Biochemist: The target is the mycofactocin biosynthesis peptidyl-dipeptidase MftE from Mycobacteriaceae, with this sequence: MNSAYHRRVALRSELGNSTSSQLRDTSPTILIPVGSTEQHGPHLPLDTDTRIATAVARAVTADLDGSDHDQYLLAPAIAYGASGEHEGFAGTVSIGTAALTTVLVEYGRSWKPCARRVVFVNGHGGNLEAMRSAVRLLRTEGRDAAWCPCIAE

The starting binder is a 94-residue minibinder: GSLFRYFFGSESREAVERLREALGRADGDFDLESFRSAIREIKAHAFDSETDSERLKRFLDQVLDGIEDFDSRSDFRLVVAILQAALKFMRRTR

Folding the sequences together gives this model.
């Protein structure tokens, strides 16, 4: 009962389920999971970091959605990160730190005027330089951007 | 037992408990600087232990790094919620 009810509320808190009209006079905080596509051994999927970051961000929106103060919306995840190249490894896809930084910056720039804050929920250690760089630039530009880790690596 | 032991090792039990307590306090009247100080103290204790997990130290570094530029207007409650959710999720991935 409680788990199913909270999940239904969390699904209504997802950005992808919203229309522009529904967001027009709101000021939500947008949680953006940032993961990767990379090898995690023989038993874990290539998108493990993306799944973790998404699950944590979804749980946060569910836990906070009933609060009196703020709206939280879960954005679609960024599923390709900065994983570097691994010789002979199948399935690892890195877009590199420079490209990831640009993606994060443009994401952050795109949420004004409809969002109060943008928070990147990072699931992959290789993304740290991009996180720092992008969030620093966005904040220098006067935007309320932040990032937070969600897993120990 | 504590699910932090599955990610941080059993030797980090005190540090994990201190982190859980700091997160619980931050839900109330606990402030951002008190939280930063608590995280820094936990990190300093983890480095003083020969048995502390490198993963815990790296995680705490990232927590401090992510809130480095926060001020009195920053949503400290959001950081706490993300970390609490992360603790719950670490249980599910083990």
């Amino acid at each position: 009962m409680n788990s199913a009810y909270h999940r239904r509320v969390a699904l209504r808190s997802e950005l992808g389920n919203s229309t522009s009209s529904q967001l027009r006079d709101t000021s939500p905080t947008i949680l953006i999971p940032v993961g990767s596509t990379e090898q995690h051994g023989p038993h874990l999927p290539l998108d493990t970091d993306t799944r973790i970051a998404t699950a944590v961000a979804r749980a946060v929106t569910a836990d906070l959605d009933g609060s009196d103060h703020d709206q939280y919306l879960l954005a679609p995840a960024i599923a390709y990160g900065a994983s570097g190249e691994h010789e002979g490894f199948a399935g690892t896809v890195s877009i590199g730190t420079a490209a990831l930084t640009t993606v994060l910056v443009e994401y952050g720039r795109s949420w004004k005027p409809c969002a109060r804050r943008v928070v990147f929920v990072n699931g992959h250690g290789g993304n740290l330089e991009a996180m720092r760089s992008a969030v620093r630039l966005l904040r220098t530009e006067g935007r309320d951007a932040a990032w937070c880790p969600c897993i120990a690596e | 037992g504590s699910l932090f032991r599955y990610f941080f090792g059993s030797e980090s039990r005190e540090a994990v408990e201190r982190l859980r307590e700091a997160l619980g306090r931050a839900d109330g009247d606990f402030d951002l600087e008190s939280f930063r100080s608590a995280i820094r103290e936990i990190k300093a204790h983890a480095f003083d232990s020969e048995t502390d997990s490198e993963r815990l130290k790296r995680f705490l570094d990232q927590v401090l790094d992510g809130i480095e530029d926060f001020d009195s207007r920053s949503d400290f409650r959001l950081v706490v919620a993300i970390l609490q959710a992360a603790l719950k999720f670490m249980r599910r991935t083990r």

Structural biologist: All the structures and binding effects discussed here are predicted by computation, not measured in a laboratory.

Biochemist: The first trial makes D75Y and M90Y in the binder. What do the original residues touch?

Structural biologist: D75, in a loop, hydrogen-bonds to target Y72 and lies near the like charge of target D70. M90, in helix 4, grazes target C150 and I151. The pair is predicted to be deleterious. Y75 meets target A146 and bonds to the W147 backbone, and Y90 reaches I151 and A152, but binder A86 loses target C150. The rings may displace neighboring contacts.

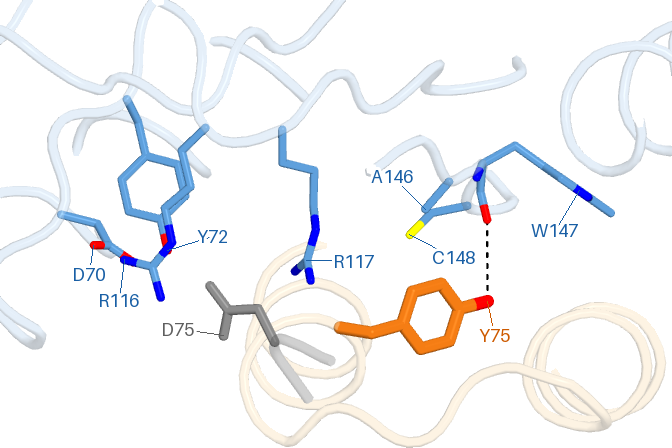
D75Y near target D70, Y72, A146 and W147, with the old side chain gray, the new one orange and target residues blue. Each close-up shows one of several predicted models, with close polar atoms joined by dashes; only those that persist from model to model count as bonds in the text.

Biochemist: What about Q62H with F89P?

Structural biologist: Q62, in helix 3, rests against target L128 and P149, while F89, in helix 4, covers target I52, A55 and V56. The predicted effect is strongly deleterious. H62 keeps the same partners, but P89 has no stable contact. Proline probably uncovers that hydrophobic patch and disturbs the helix, though its effect is not isolated.

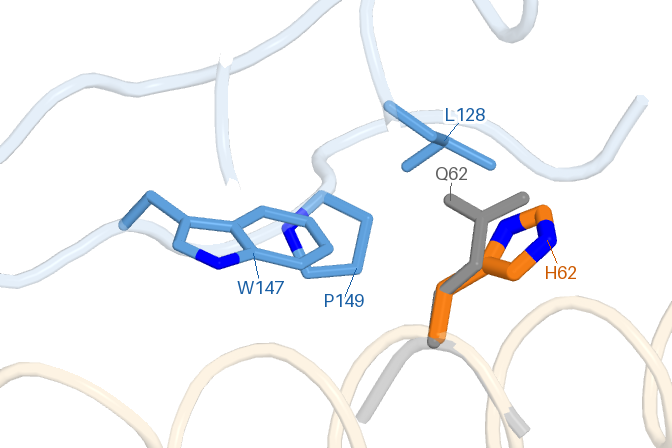
Q62H with target L128, W147 and P149.

Biochemist: How does D65E do alone?

Structural biologist: D65, in helix 3, lies against target W147 and forms a salt bridge with R132. Lengthening it is predicted to be neutral. E65 preserves both interactions, so either acid seems able to reach the arginine.

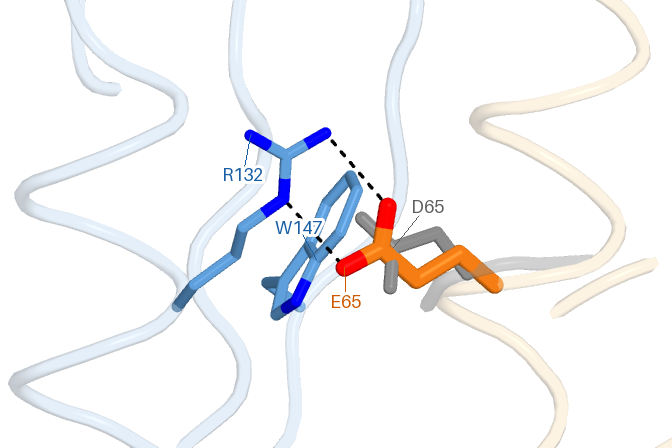
D65E beside target R132 and W147.

Biochemist: And G66R together with S74Q?

Structural biologist: G66, in helix 3, only brushes target W147, as loop residue S74 does target R117. This trial is predicted to be strongly deleterious. R66 contacts W147 but brings its positive charge near target R132, and Q74 hydrogen-bonds to target D70. Binder F59 loses target I151 and A152. Repulsion and crowding may be shifting helix 3.

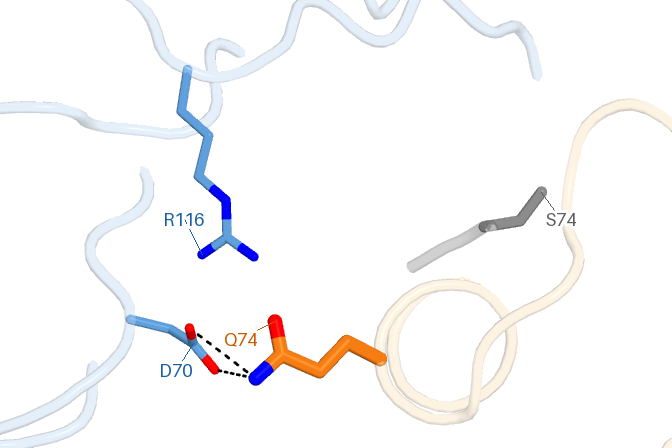
S74Q near target D70 and R116, with the old binder superimposed on the new pose.

Biochemist: What happens with L78Q and F89I?

Structural biologist: Both are in helix 4, where L78 leans on target Y72 and F89 spans target I52, A55 and V56. Together they are predicted to be deleterious. Q78 trades Y72 for a hydrogen bond to target R117, and I89 no longer reaches I52. The new polar contact probably cannot repay the lost hydrophobic packing.

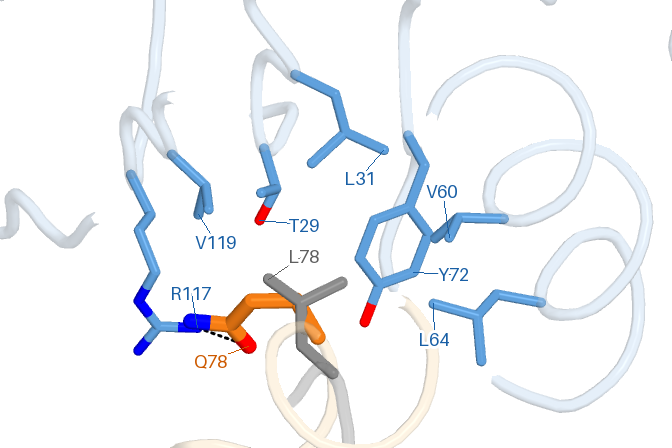
L78Q among target L31, Y72, R117 and V119.

Biochemist: Suppose F89Y is combined with A81T?

Structural biologist: F89 has those same partners, and A81, also in helix 4, sits against target V60 and L64. The prediction is neutral, so the starting design remains the incumbent, our best so far. Y89 holds target A55 and V56 without I52, and T81 just skims L64. Binder D75 gains a salt bridge to target R117, which may offset the lighter packing.

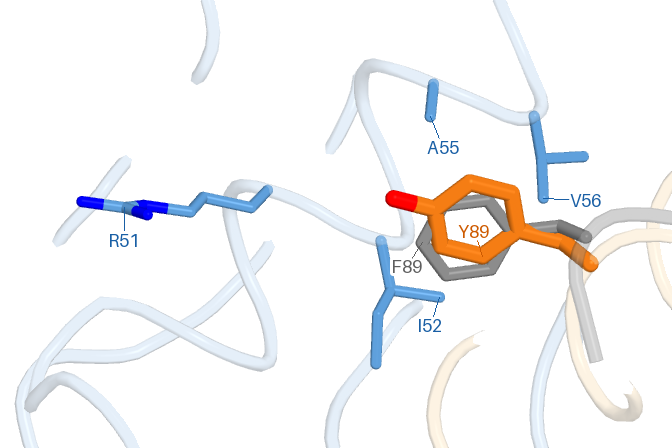
F89Y with target I52, A55 and V56.

Biochemist: What does L78I do by itself?

Structural biologist: L78's partner is target Y72. The substitution is predicted to be beneficial and is carried into a new incumbent. I78 keeps Y72 and adds target L31 and V119, so branching closer to the backbone seems to fit these hydrophobic strand residues better. Nearby, binder D75 pairs with target R117 and escapes the repulsion of target D70.

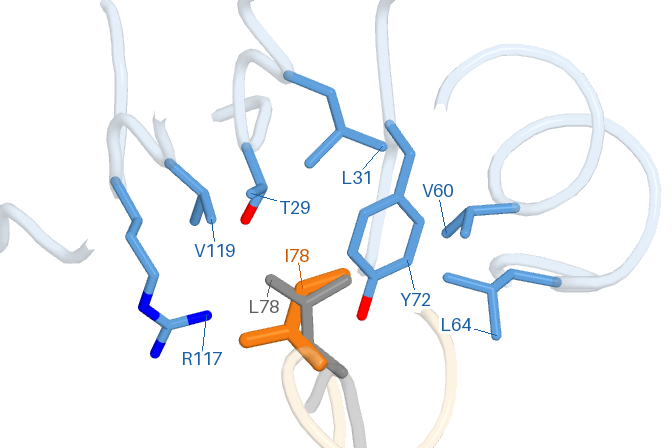
L78I among target L31, Y72 and V119.

Biochemist: On that incumbent, how do G1D and R58W fare?

Structural biologist: G1, at the binder's tip, hardly reaches target H40. R58, in helix 3, hydrogen-bonds to the backbone of target E153. The combination is predicted to be strongly deleterious. D1 has no lasting contact, and W58 lies against E153 without the bond. Binder R55 also loses E153. That acidic end of the target may prefer arginine, although the two substitutions are not separated.

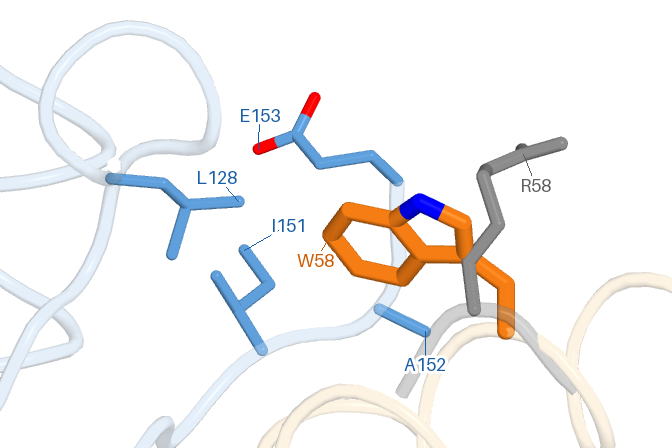
R58W near target I151, A152 and E153.

Biochemist: What of L3E with G28R?

Structural biologist: L3, in the opening loop, makes glancing contact with target A152, and G28, in helix 1, has no steady partner. The pair is predicted to be beneficial, and both join L78I in the incumbent. Neither E3 nor R28 touches the target consistently, so the contacts do not explain the gain, and neither can take the credit alone.

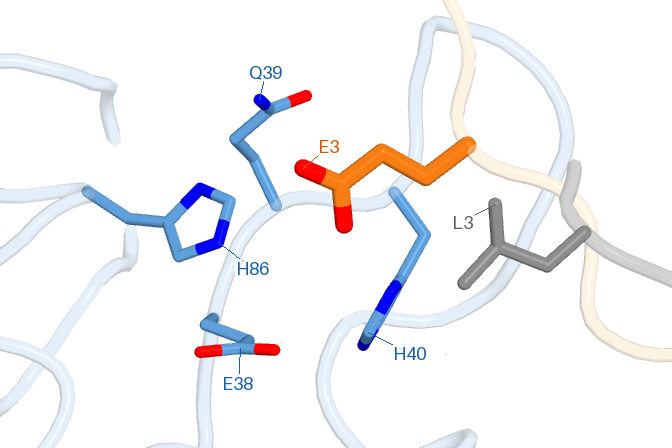
L3E with target E38, Q39, H40 and H86, the old binder superimposed on the new pose.

Biochemist: Next come A86F and F89H, both in helix 4.

Structural biologist: In the incumbent, A86 touches target C150, and F89 covers target A55 and V56. Changing both is predicted to be deleterious. F86 extends to target I151, but binder M90 loses that residue, and H89 retains only A55. The new phenylalanine may merely displace a neighbor, while the more polar histidine probably suits the hydrophobic helix less well.

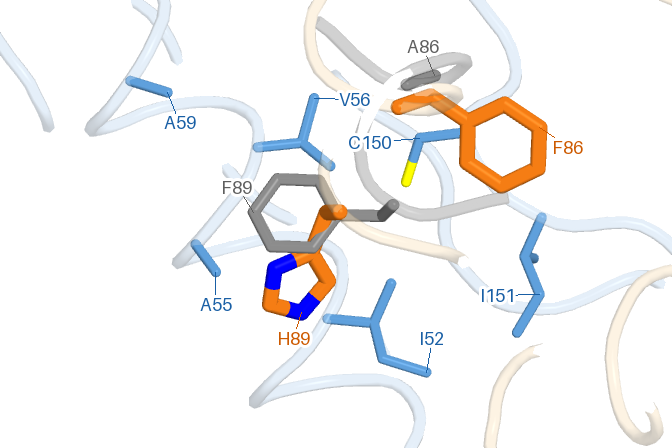
A86F and F89H with target A55, V56, C150 and I151.

Biochemist: And E3D with I82T?

Structural biologist: E3 has no regular partner, whereas I82, in helix 4, nestles among target V60, V121 and C148. A deleterious effect is predicted. D3 also stays clear of the target, and T82 loses V60. The likelier cause is threonine's hydroxyl in a nonpolar site.

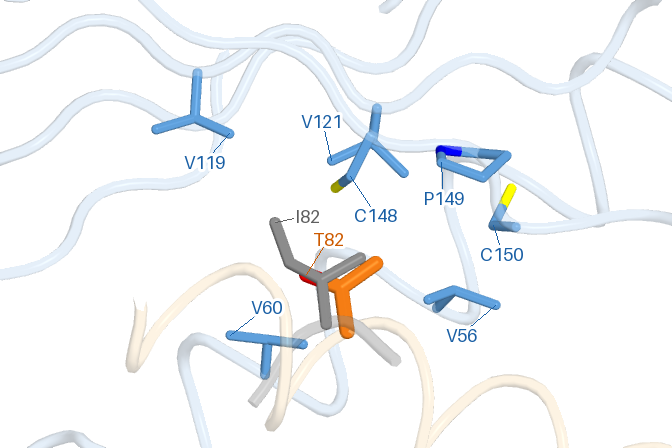
I82T among target V60, V121 and C148.

Biochemist: What does F59Y do as a single substitution?

Structural biologist: F59, in helix 3, lies along the target loop, touching P149, C150, I151 and A152. Tyrosine is predicted to be strongly deleterious. Y59 loses C150, while binder R55 lets go of target E153 and binder Q62 of target W147. The added hydroxyl may be hard to accommodate without unsettling the helix's fit.

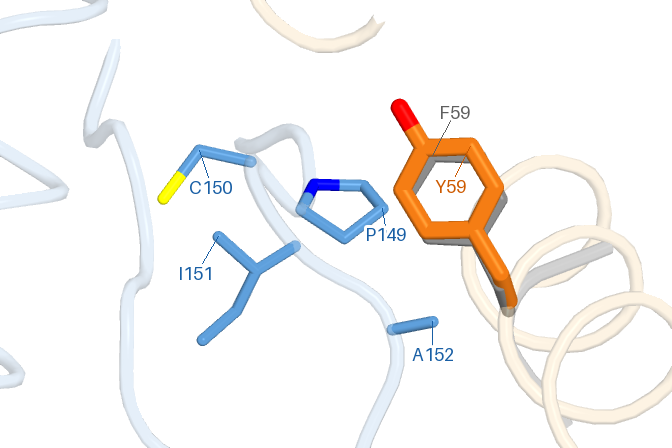
F59Y alongside target P149 to A152.

Biochemist: What if F59Y is accompanied by G66S?

Structural biologist: The incumbent still has F59 along that loop and G66 at the edge of target W147. This pairing is predicted to be deleterious, though less so than F59Y alone. S66 settles against W147, which may compensate in part, but Y59 again misses target C150 and binder Q62 again loses W147.

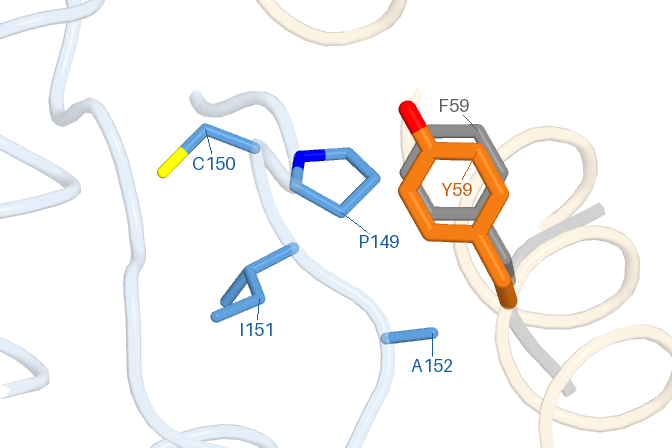
F59Y, from the trial with G66S, beside target P149 to A152.

Biochemist: How about I82V?

Structural biologist: I82 contacts target V60, V121 and C148. Valine is predicted to be neutral, and the incumbent stands. V82 keeps all those partners. Since threonine is about the same size, this supports the idea that polarity was the problem in the I82T trial.

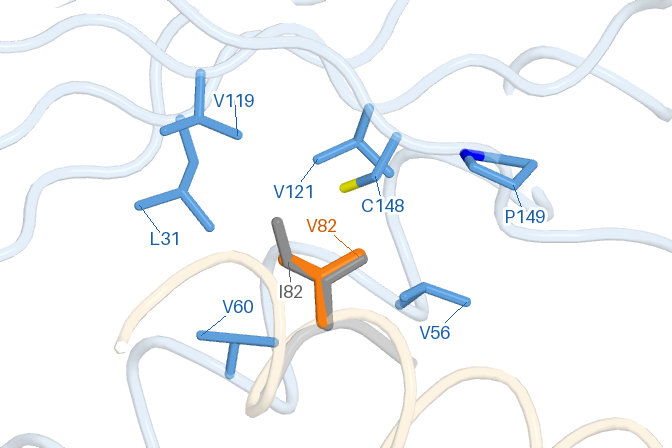
I82V among target V60, V121 and C148.

Biochemist: And F59Y combined with D65E?

Structural biologist: F59 spans target P149 to A152, and D65 engages target R132 and W147. The predicted outcome is deleterious. E65 keeps the salt bridge, and this time Y59 retains target C150, so losing that contact cannot be the whole explanation. Binder Q62 loses target W147 in every F59Y variant, which suggests that tyrosine disturbs the seating of helix 3.

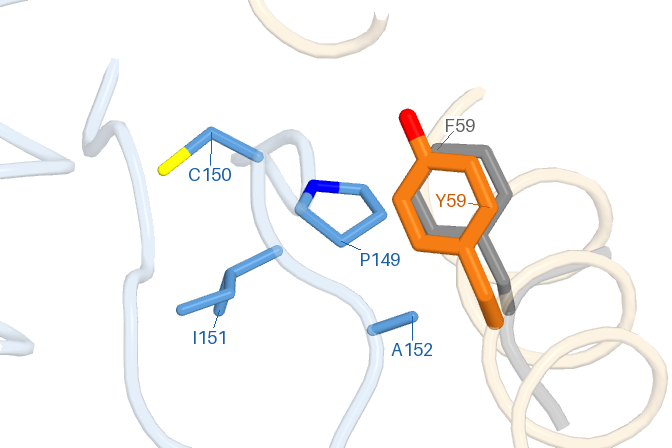
F59Y, from the trial with D65E, beside target P149 to A152.

Biochemist: What do E3S and I78W give?

Structural biologist: E3 makes no steady contact, and I78 sits against target L31, Y72 and V119. The pair is predicted to be neutral and is not kept. S3 also lacks a partner. W78 gives up L31 but spreads onto target R117, A146, W147 and C148. Meanwhile binder F70 loses target A146, and binder D69 loses its backbone hydrogen bond to target R139. The gains and losses may cancel.

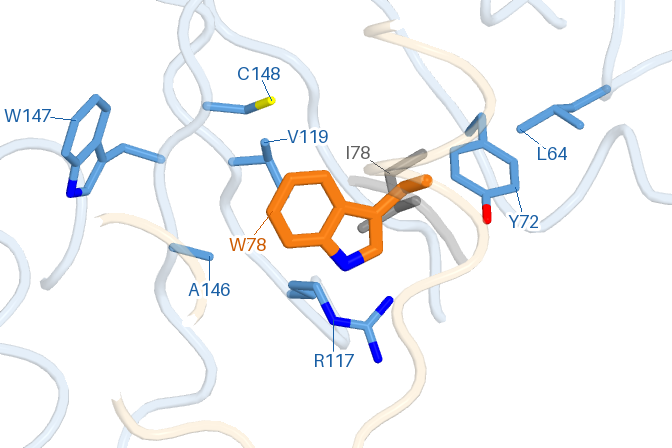
I78W among target Y72, R117, V119 and A146 to C148.

Biochemist: Which design is best overall?

Structural biologist: The one carrying L3E, G28R and L78I. It is predicted to bind better than the start, and its modelled interface is confident. Its sequence is: GSEFRYFFGSESREAVERLREALGRADRDFDLESFRSAIREIKAHAFDSETDSERLKRFLDQVLDGIEDFDSRSDFRIVVAILQAALKFMRRTR

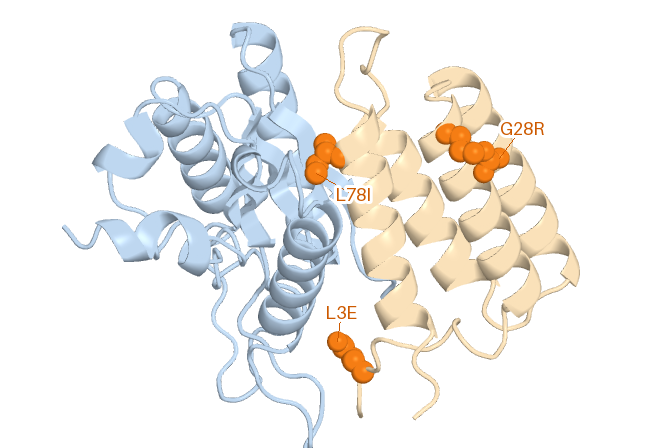
The final complex, with the target pale blue, the binder pale orange and the side chains that differ from the start as orange spheres.

Biochemist: So what does this target want from a binder?

Structural biologist: The predictions favor a hydrophobic center supplied by binder helices 3 and 4. Position 59 wants phenylalanine against target P149 to A152. At 78, isoleucine suits target L31, Y72 and V119 better than leucine, and tryptophan appears tolerated. At 82, isoleucine or valine fits target V60, V121 and C148. At 89, phenylalanine or perhaps tyrosine covers target A55 and V56.

Around that center, the modelled interface pairs opposite charges. Either acid serves at binder position 65, facing target R132. Binder D75 meets target R117, binder R55 and R58 flank target E153, and binder K88 bridges to target D63, although K88 is never varied.

The clearest thing to avoid is tyrosine at 59. With less certainty, because they come in pairs, the predictions also disfavor polar side chains at 78 and 82, proline, isoleucine or histidine at 89, arginine at 66, and bulky rings at 58, 75, 86 and 90. Extra contacts seem to help little when they cost a neighbor its own.